The binder covers a mostly helical patch on an Hpt domain-containing protein from Slackia. Phenylalanine, methionine and leucine side chains make part of this surface hydrophobic, while threonines and charged residues offer polar partners nearby. The structures and effects on binding described here come from a structure prediction model, so they are presumably sensible estimates, but none has been measured.

Target sequence: MANIKEALAGVADYDAAVERFMGSEAMYVRFLGKFVNDESYGKLVAAMDAGDAKSAFEAAHTLKGTSATLELTDVARATGPVVESLRAGDVEVARTVFPPLKSAYDQAMEVLRAL

Starting design, a helical minibinder of 85 residues: MSEEEKFERFVRSFAEEDEASKAFARELLARVEAKGGKLTPEEEEELWEEADEKYPSIFSQMAVAAAILAAENPELRRIFRRLLQ

Predicted structure:
Amino acid sequence: MANIKEALAGVADYDAAVERFMGSEAMYVRFLGKFVNDESYGKLVAAMDAGDAKSAFEAAHTLKGTSATLELTDVARATGPVVESLRAGDVEVARTVFPPLKSAYDQAMEVLRAL
Amino acid sequence: MSEEEKFERFVRSFAEEDEASKAFARELLARVEAKGGKLTPEEEEELWEEADEKYPSIFSQMAVAAAILAAENPELRRIFRRLLQ
């Protein structure tokens, strides 16, 4: 897959990301690879299953920060309501607003793993 | 944007978002200043490995990239120092 910009269409704002990474596509691709192995999403899911609002909040906050920095815009946007619910300590609300995040994350990961 | 302005934005993007990576960047800057110059390829690889082992997020990777650039360029090093105060 030689055209990274085209591959990321629909899941990432490529131009904004490369600009943030000092014009370096190679740097962006390196950091996307680290995101693929980032444990935040898995930790978020496990913590919500356990009813552990504090652990879930920490994981969600990390996921929002890292996805926003990598310009994975749908993931970052969908994580916001989850973060706010967990900041309030409400795991049940977090579970109800979680499906859009799962959808965005699954879509992004499918693309990122194929790079 | 100038190289300096791009570098400043790059550093802010992790240092304002993640206190652990900011603290790590301070440690890296101290090491860079103690060495007094560009890192060898072996020294750079050691930093990447340290980031992977201790700080498993992209923010720690960004801190290493910034430190490597700061080691190569005294102007970027000065900016790095200022932003990490």

At the outset, the binder's first helix lies against target E19, R20, F21, M22, M27 and F31. Its third helix meets target R30 and K34, and its fourth spans the surface from target F21 and F31 across to T66, T69 and L70. Each step mutates the current lead, initially the starting design, and is judged against it.

The first step is F7W, and predicted affinity falls. The tryptophan, in the first helix, rests on target M22 as the phenylalanine did, but binder K6 loses its contact with M22 and binder F10 leaves target F31. The larger ring finds no new partner and may unsettle its neighbours.

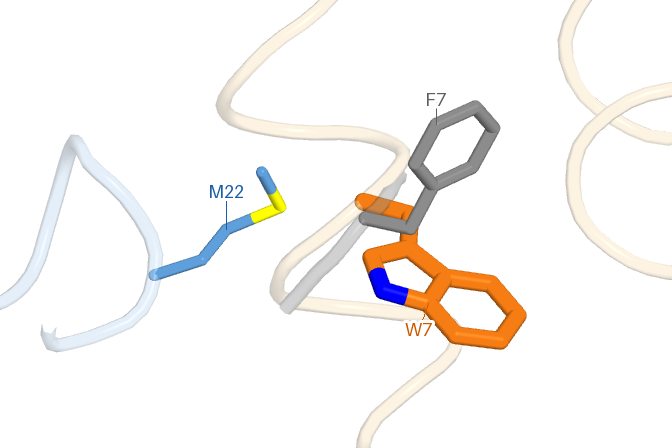
F7W is shown beside target M22, with the old side chain in gray, the new one in orange and the target residue in blue. Each close-up shows one of several predicted models, with close polar atoms joined by dashes; the text counts only contacts that most of the models share.

With F59N, in the fourth helix, predicted affinity is essentially unchanged. The phenylalanine lay across target G65, T66 and T69, whereas asparagine makes no lasting contact. Binder F10 also loses target F31, but binder W48 reaches that ring and binder Q61 gains a hydrogen bond to target K34. These shifts may cancel, and the mutation is not kept.

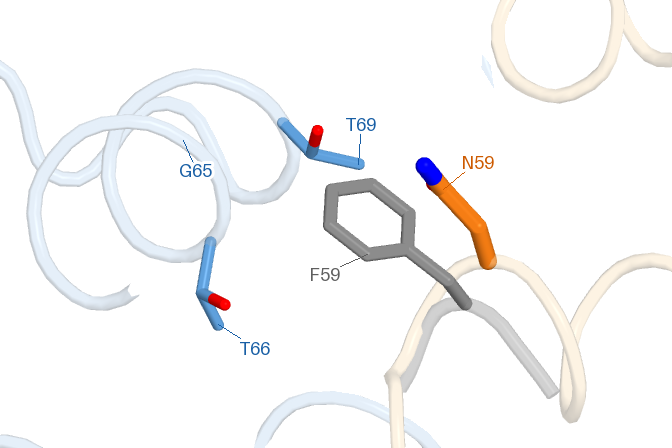
F59N is shown with target G65, T66 and T69.

Next door, I58V has a neutral predicted effect. Isoleucine touches target F31, K34, T66, T69 and L70. Valine, one carbon smaller, retains F31 and L70 and adds target F35, so it seems to preserve enough hydrophobic packing. The starting design remains the current lead.

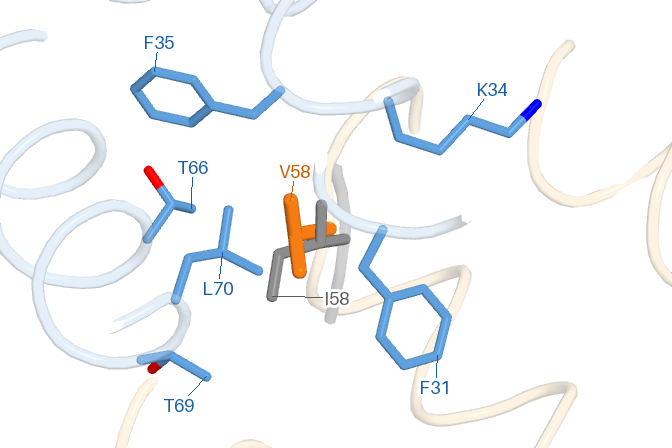
I58V appears among target F31, K34, F35, T66, T69 and L70.

M62K, also in the fourth helix, makes predicted affinity fall sharply. Methionine fits against target F21, F31 and T69, but with lysine the binder can no longer be placed with confidence. There are no reliable new contacts to read, though a likely cause is the cost of stripping water from a charged amine to bury it in a largely nonpolar site.

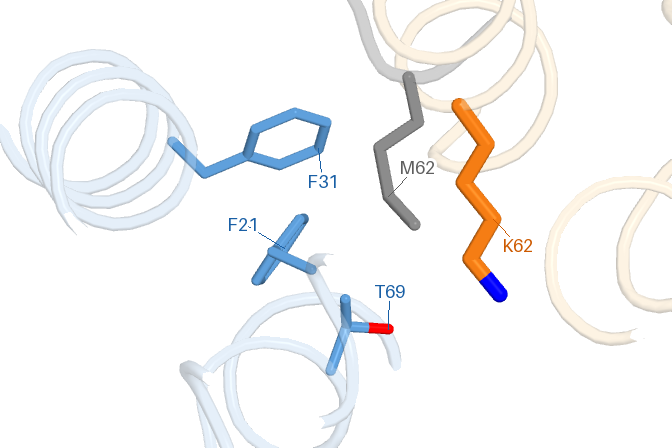
M62K is shown with target F21, F31 and T69.

Back in the first helix, the predicted effect of F10W is negative. Both rings contact target F21, M22 and F31, but tryptophan exchanges target M27 for R20. The salt bridge from binder R9 to target E19 disappears, as does the contact of binder M62 with target F21. The bulkier indole appears to fit only at the expense of surrounding interactions.

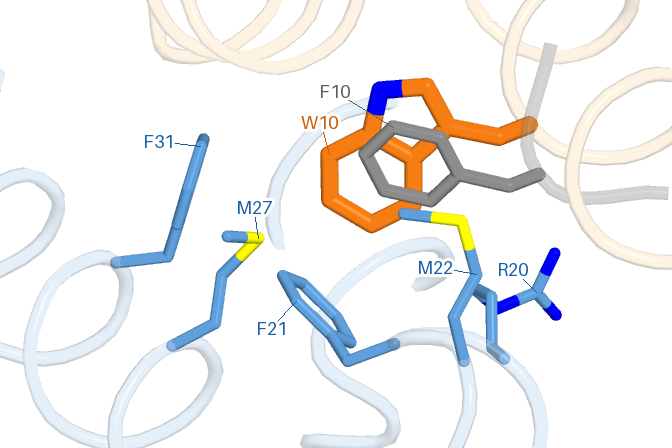
F10W appears with target R20, F21, M22, M27 and F31.

Predicted affinity decreases with D52G. This third-helix aspartate forms a salt bridge with target K34, which glycine cannot replace, and binder F10 also slips off target F31. The missing charge pair is a plausible cause, and the flexibility of glycine may weaken the helix as well.

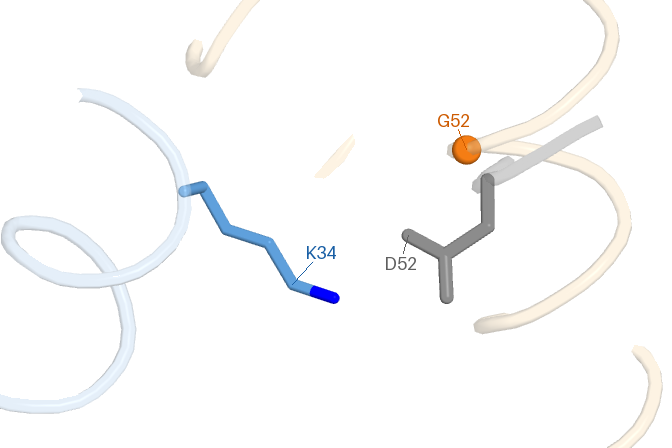
D52G is shown beside target K34.

The next step combines M1V+F7P, and predicted affinity falls. At the binder's amino terminus, methionine only grazes target E19, and valine has no stable partner. Proline at position 7 merely brushes target M22, where phenylalanine sat firmly. Since proline also lacks the amide hydrogen used in helical bonding, it is the likelier culprit, although this pair does not separate the two mutations.

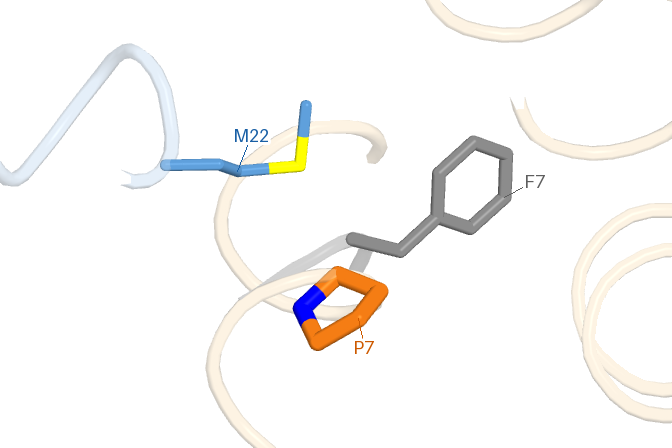
F7P is shown beside target M22.

For E3R+S13D, both in the first helix, the predicted effect is negative. Position 3 stays at the fringe of target M22 with either side chain. At position 13, a simple contact with target R20 becomes a salt bridge, and binder W48 gains target F31. These contacts do not explain the decline, but they show that a new salt bridge need not improve a design.

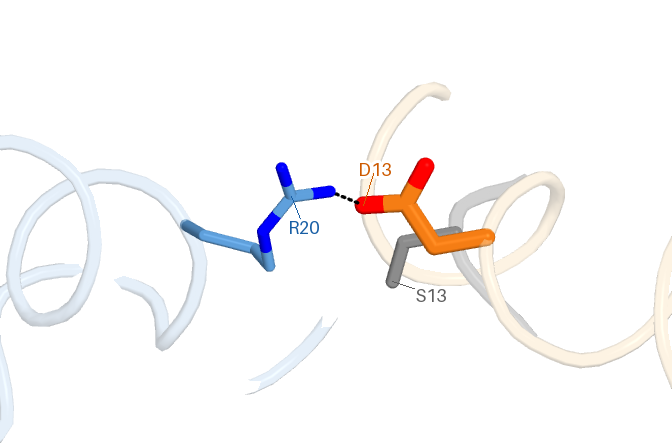
S13D is shown beside target R20.

D52E+I58T brings a large decrease in predicted affinity. Glutamate preserves the salt bridge to target K34. Threonine keeps target T66 and T69 but gives up F31, K34 and L70, while binder W48 replaces binder F10 as a partner of F31. Threonine resembles the tolerated valine in shape, so its hydroxyl may be unwelcome against these hydrophobic side chains, but D52E could share the blame.

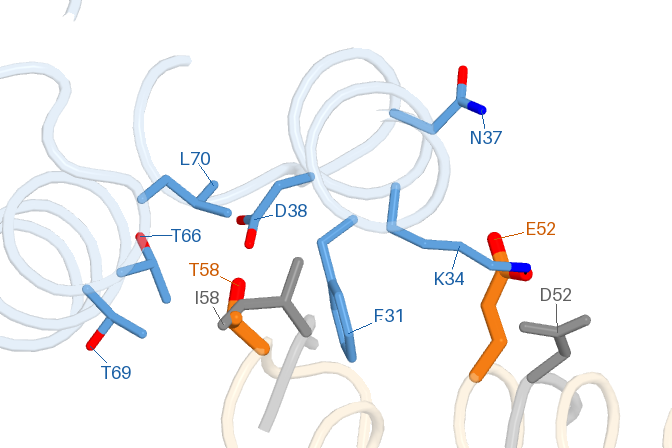
D52E+I58T is shown with target F31, K34, N37, D38, T66, T69 and L70.

When I58M is made alone, predicted affinity falls. Methionine keeps target F31, T66, T69 and L70 and loses K34. Valine lost K34 too, without penalty, so that contact is not a sufficient explanation. Perhaps the site prefers a compact, beta-branched hydrophobe to a flexible chain that must be immobilized on binding.

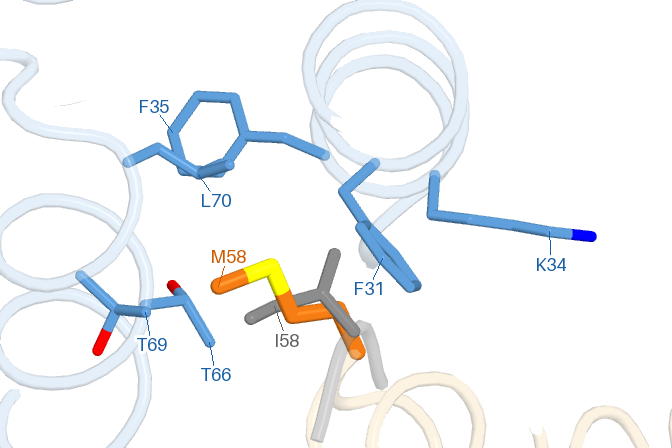
I58M appears among target F31, K34, F35, T66, T69 and L70.

The pair I58L+Q61L has a negative predicted effect. Leucine 58 holds the isoleucine's partners except target T69, and leucine 61 touches target F31 and K34 as glutamine did. More changes in the first helix: although binder K6 reaches target E19, binder R9 loses its salt bridge there, and binder F10 leaves target M22 and M27. One or both leucines may shift the way the whole binder sits.

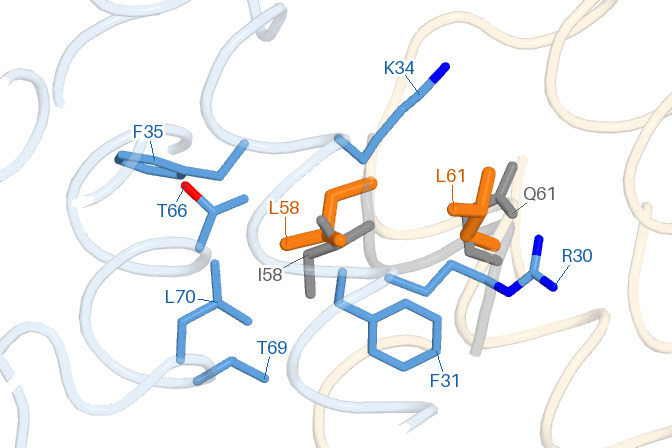
I58L+Q61L is shown with target R30, F31, K34, F35, T66, T69 and L70.

With W48Y+I58V, predicted affinity rises. Tyrosine takes over the tryptophan's contact with target R30, and binder E45, about a turn away in the third helix, forms a salt bridge with that arginine. Valine contacts target F31, K34, F35, T66 and L70. Because I58V alone was neutral, the gain probably depends on W48Y, by itself or together with the valine; the smaller ring may leave room for the charge pair. This design becomes the current lead.

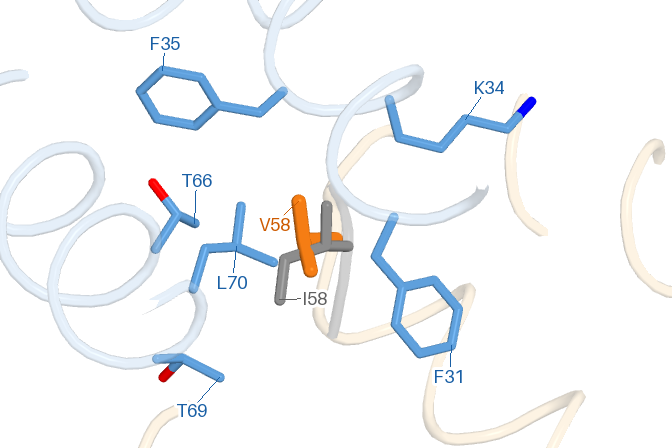
I58V, from W48Y+I58V, is shown with target F31, K34, F35, T66, T69 and L70.

On this background, A20E+Q61R causes a steep fall in predicted affinity. Binder position 20, in the second helix, has no settled contact before or after. Arginine 61 still lies against target F31 and K34, but it brings a positive charge close to target R30, and binder V58 loses target F35. Repulsion is a reasonable explanation, though an effect of A20E on the binder's own fold cannot be excluded.

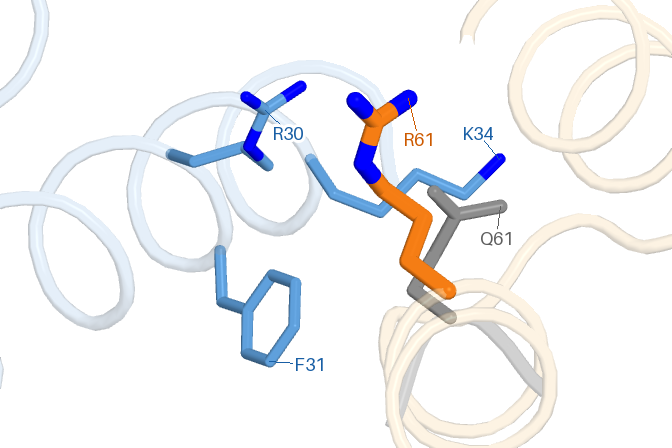
Q61R is shown with target R30, F31 and K34.

Predicted affinity increases with F59Y. Where phenylalanine spread over target G65, T66 and T69, tyrosine rests on T66 and hydrogen bonds to its backbone. That bond seems to outweigh the loss of contact between binder V58 and target F31. Unlike the shorter asparagine tried earlier, tyrosine combines a polar group with a ring that reaches the target. F59Y joins the current lead.

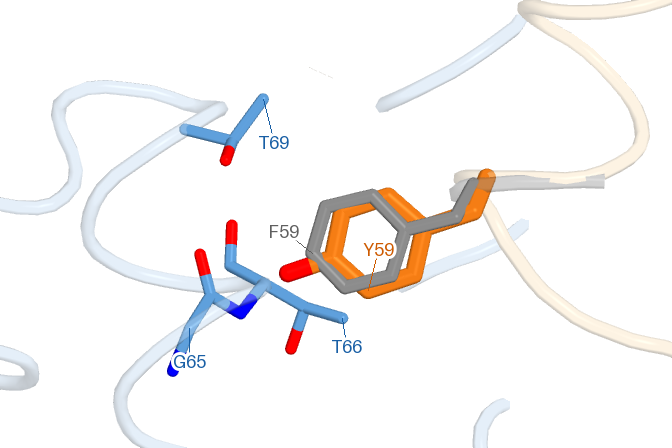
F59Y is shown with target G65, T66 and T69.

The predicted effect of Q61S is positive. Glutamine touched target F31 and K34, and serine touches only F31. Binder Y55 and S57, in the loop before the fourth helix, now make backbone hydrogen bonds to target K34, while binder V58 regains target F31 and releases F35 and L70. Shortening the side chain apparently lets the lysine reach the loop, so the benefit may arise beyond the mutated residue itself. Q61S is carried forward.

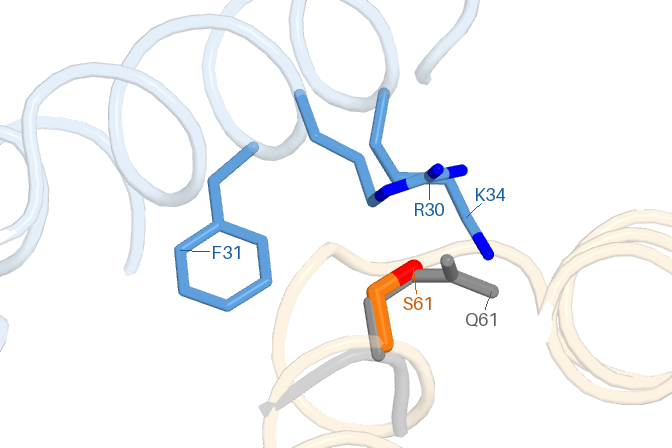
Q61S is shown with target R30, F31 and K34.

D52E is now made on its own, and predicted affinity decreases. Glutamate touches target K34 but no longer forms the aspartate's salt bridge. Binder A65 gains target F31, yet binder R9 parts from target E19 and binder F10 from target M22 and M27. The charge is the same, so the extra methylene presumably spoils the geometry in this lead.

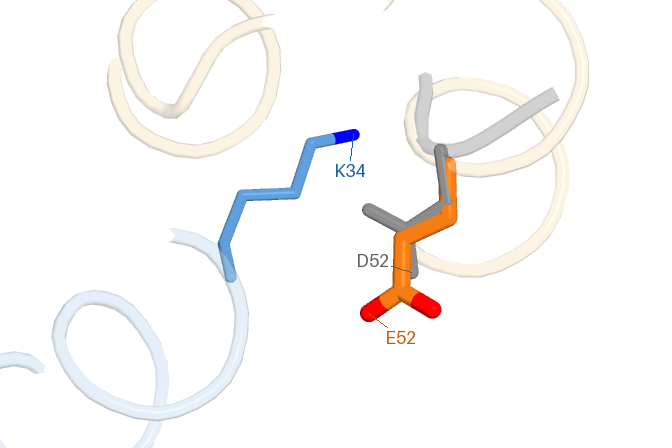
D52E is shown beside target K34.

With V58A, predicted affinity falls by a wide margin. Valine sat against target F31, K34 and T66; alanine touches K34 and F35 and makes a backbone hydrogen bond to target D38. Other contacts appear, including binder P56 with target E39, but binder S57 and S60 lose their hydrogen bonds to target K34, and binder R9 loses its salt bridge to target E19. A methyl group is probably too small to fill the site and hold the interface in register.

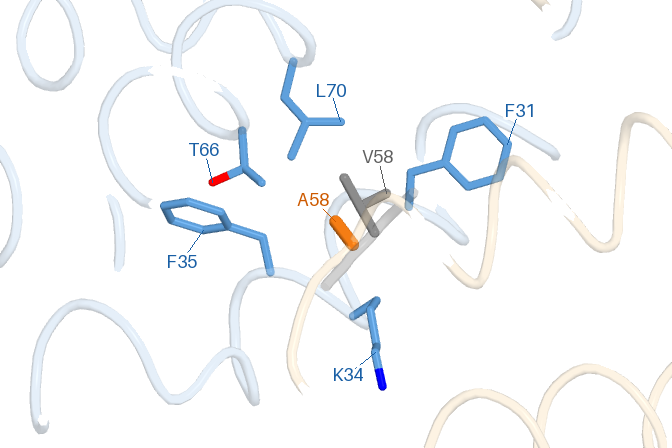
V58A appears among target F31, K34, F35, T66 and L70.

The best design overall carries W48Y+I58V+F59Y+Q61S. Its predicted affinity is far higher than that of the starting design, and its interface is modelled with confidence. In this final structure, binder Y59 still rests on target T66, although its hydrogen bond goes to the backbone of neighbouring G65.

Final sequence: MSEEEKFERFVRSFAEEDEASKAFARELLARVEAKGGKLTPEEEEELYEEADEKYPSVYSSMAVAAAILAAENPELRRIFRRLLQ

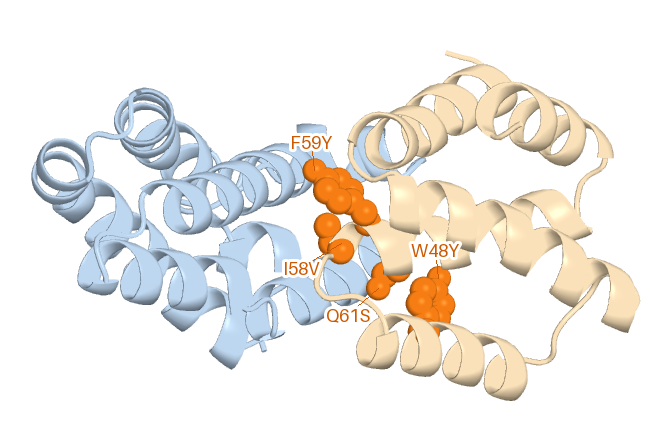
The final complex is shown with the target in pale blue, the binder in pale orange and the side chains that differ from the start as orange spheres.

Against this target, the predictions favor a closely fitted hydrophobic centre, with binder F10 and M62 on target F21 and F31, binder F7 on target M22, and a beta-branched hydrophobe, valine or isoleucine, at binder position 58. Around it they favor well-placed polar groups: binder Y48 and E45 at target R30, binder R9 opposite target E19, and binder Y59 reaching the target backbone near G65 and T66. Target K34 is best served by aspartate at binder position 52 and a small serine at 61, which appears to give it access to the binder's loop.

The predictions disfavor tryptophan at binder position 7 or 10, lysine at 62, methionine or alanine at 58, and either removing or lengthening the acidic side chain at 52. Less certainly, because the evidence comes from paired mutations, they also argue against proline in the first helix, threonine or leucine at 58, and a positive charge next to target R30.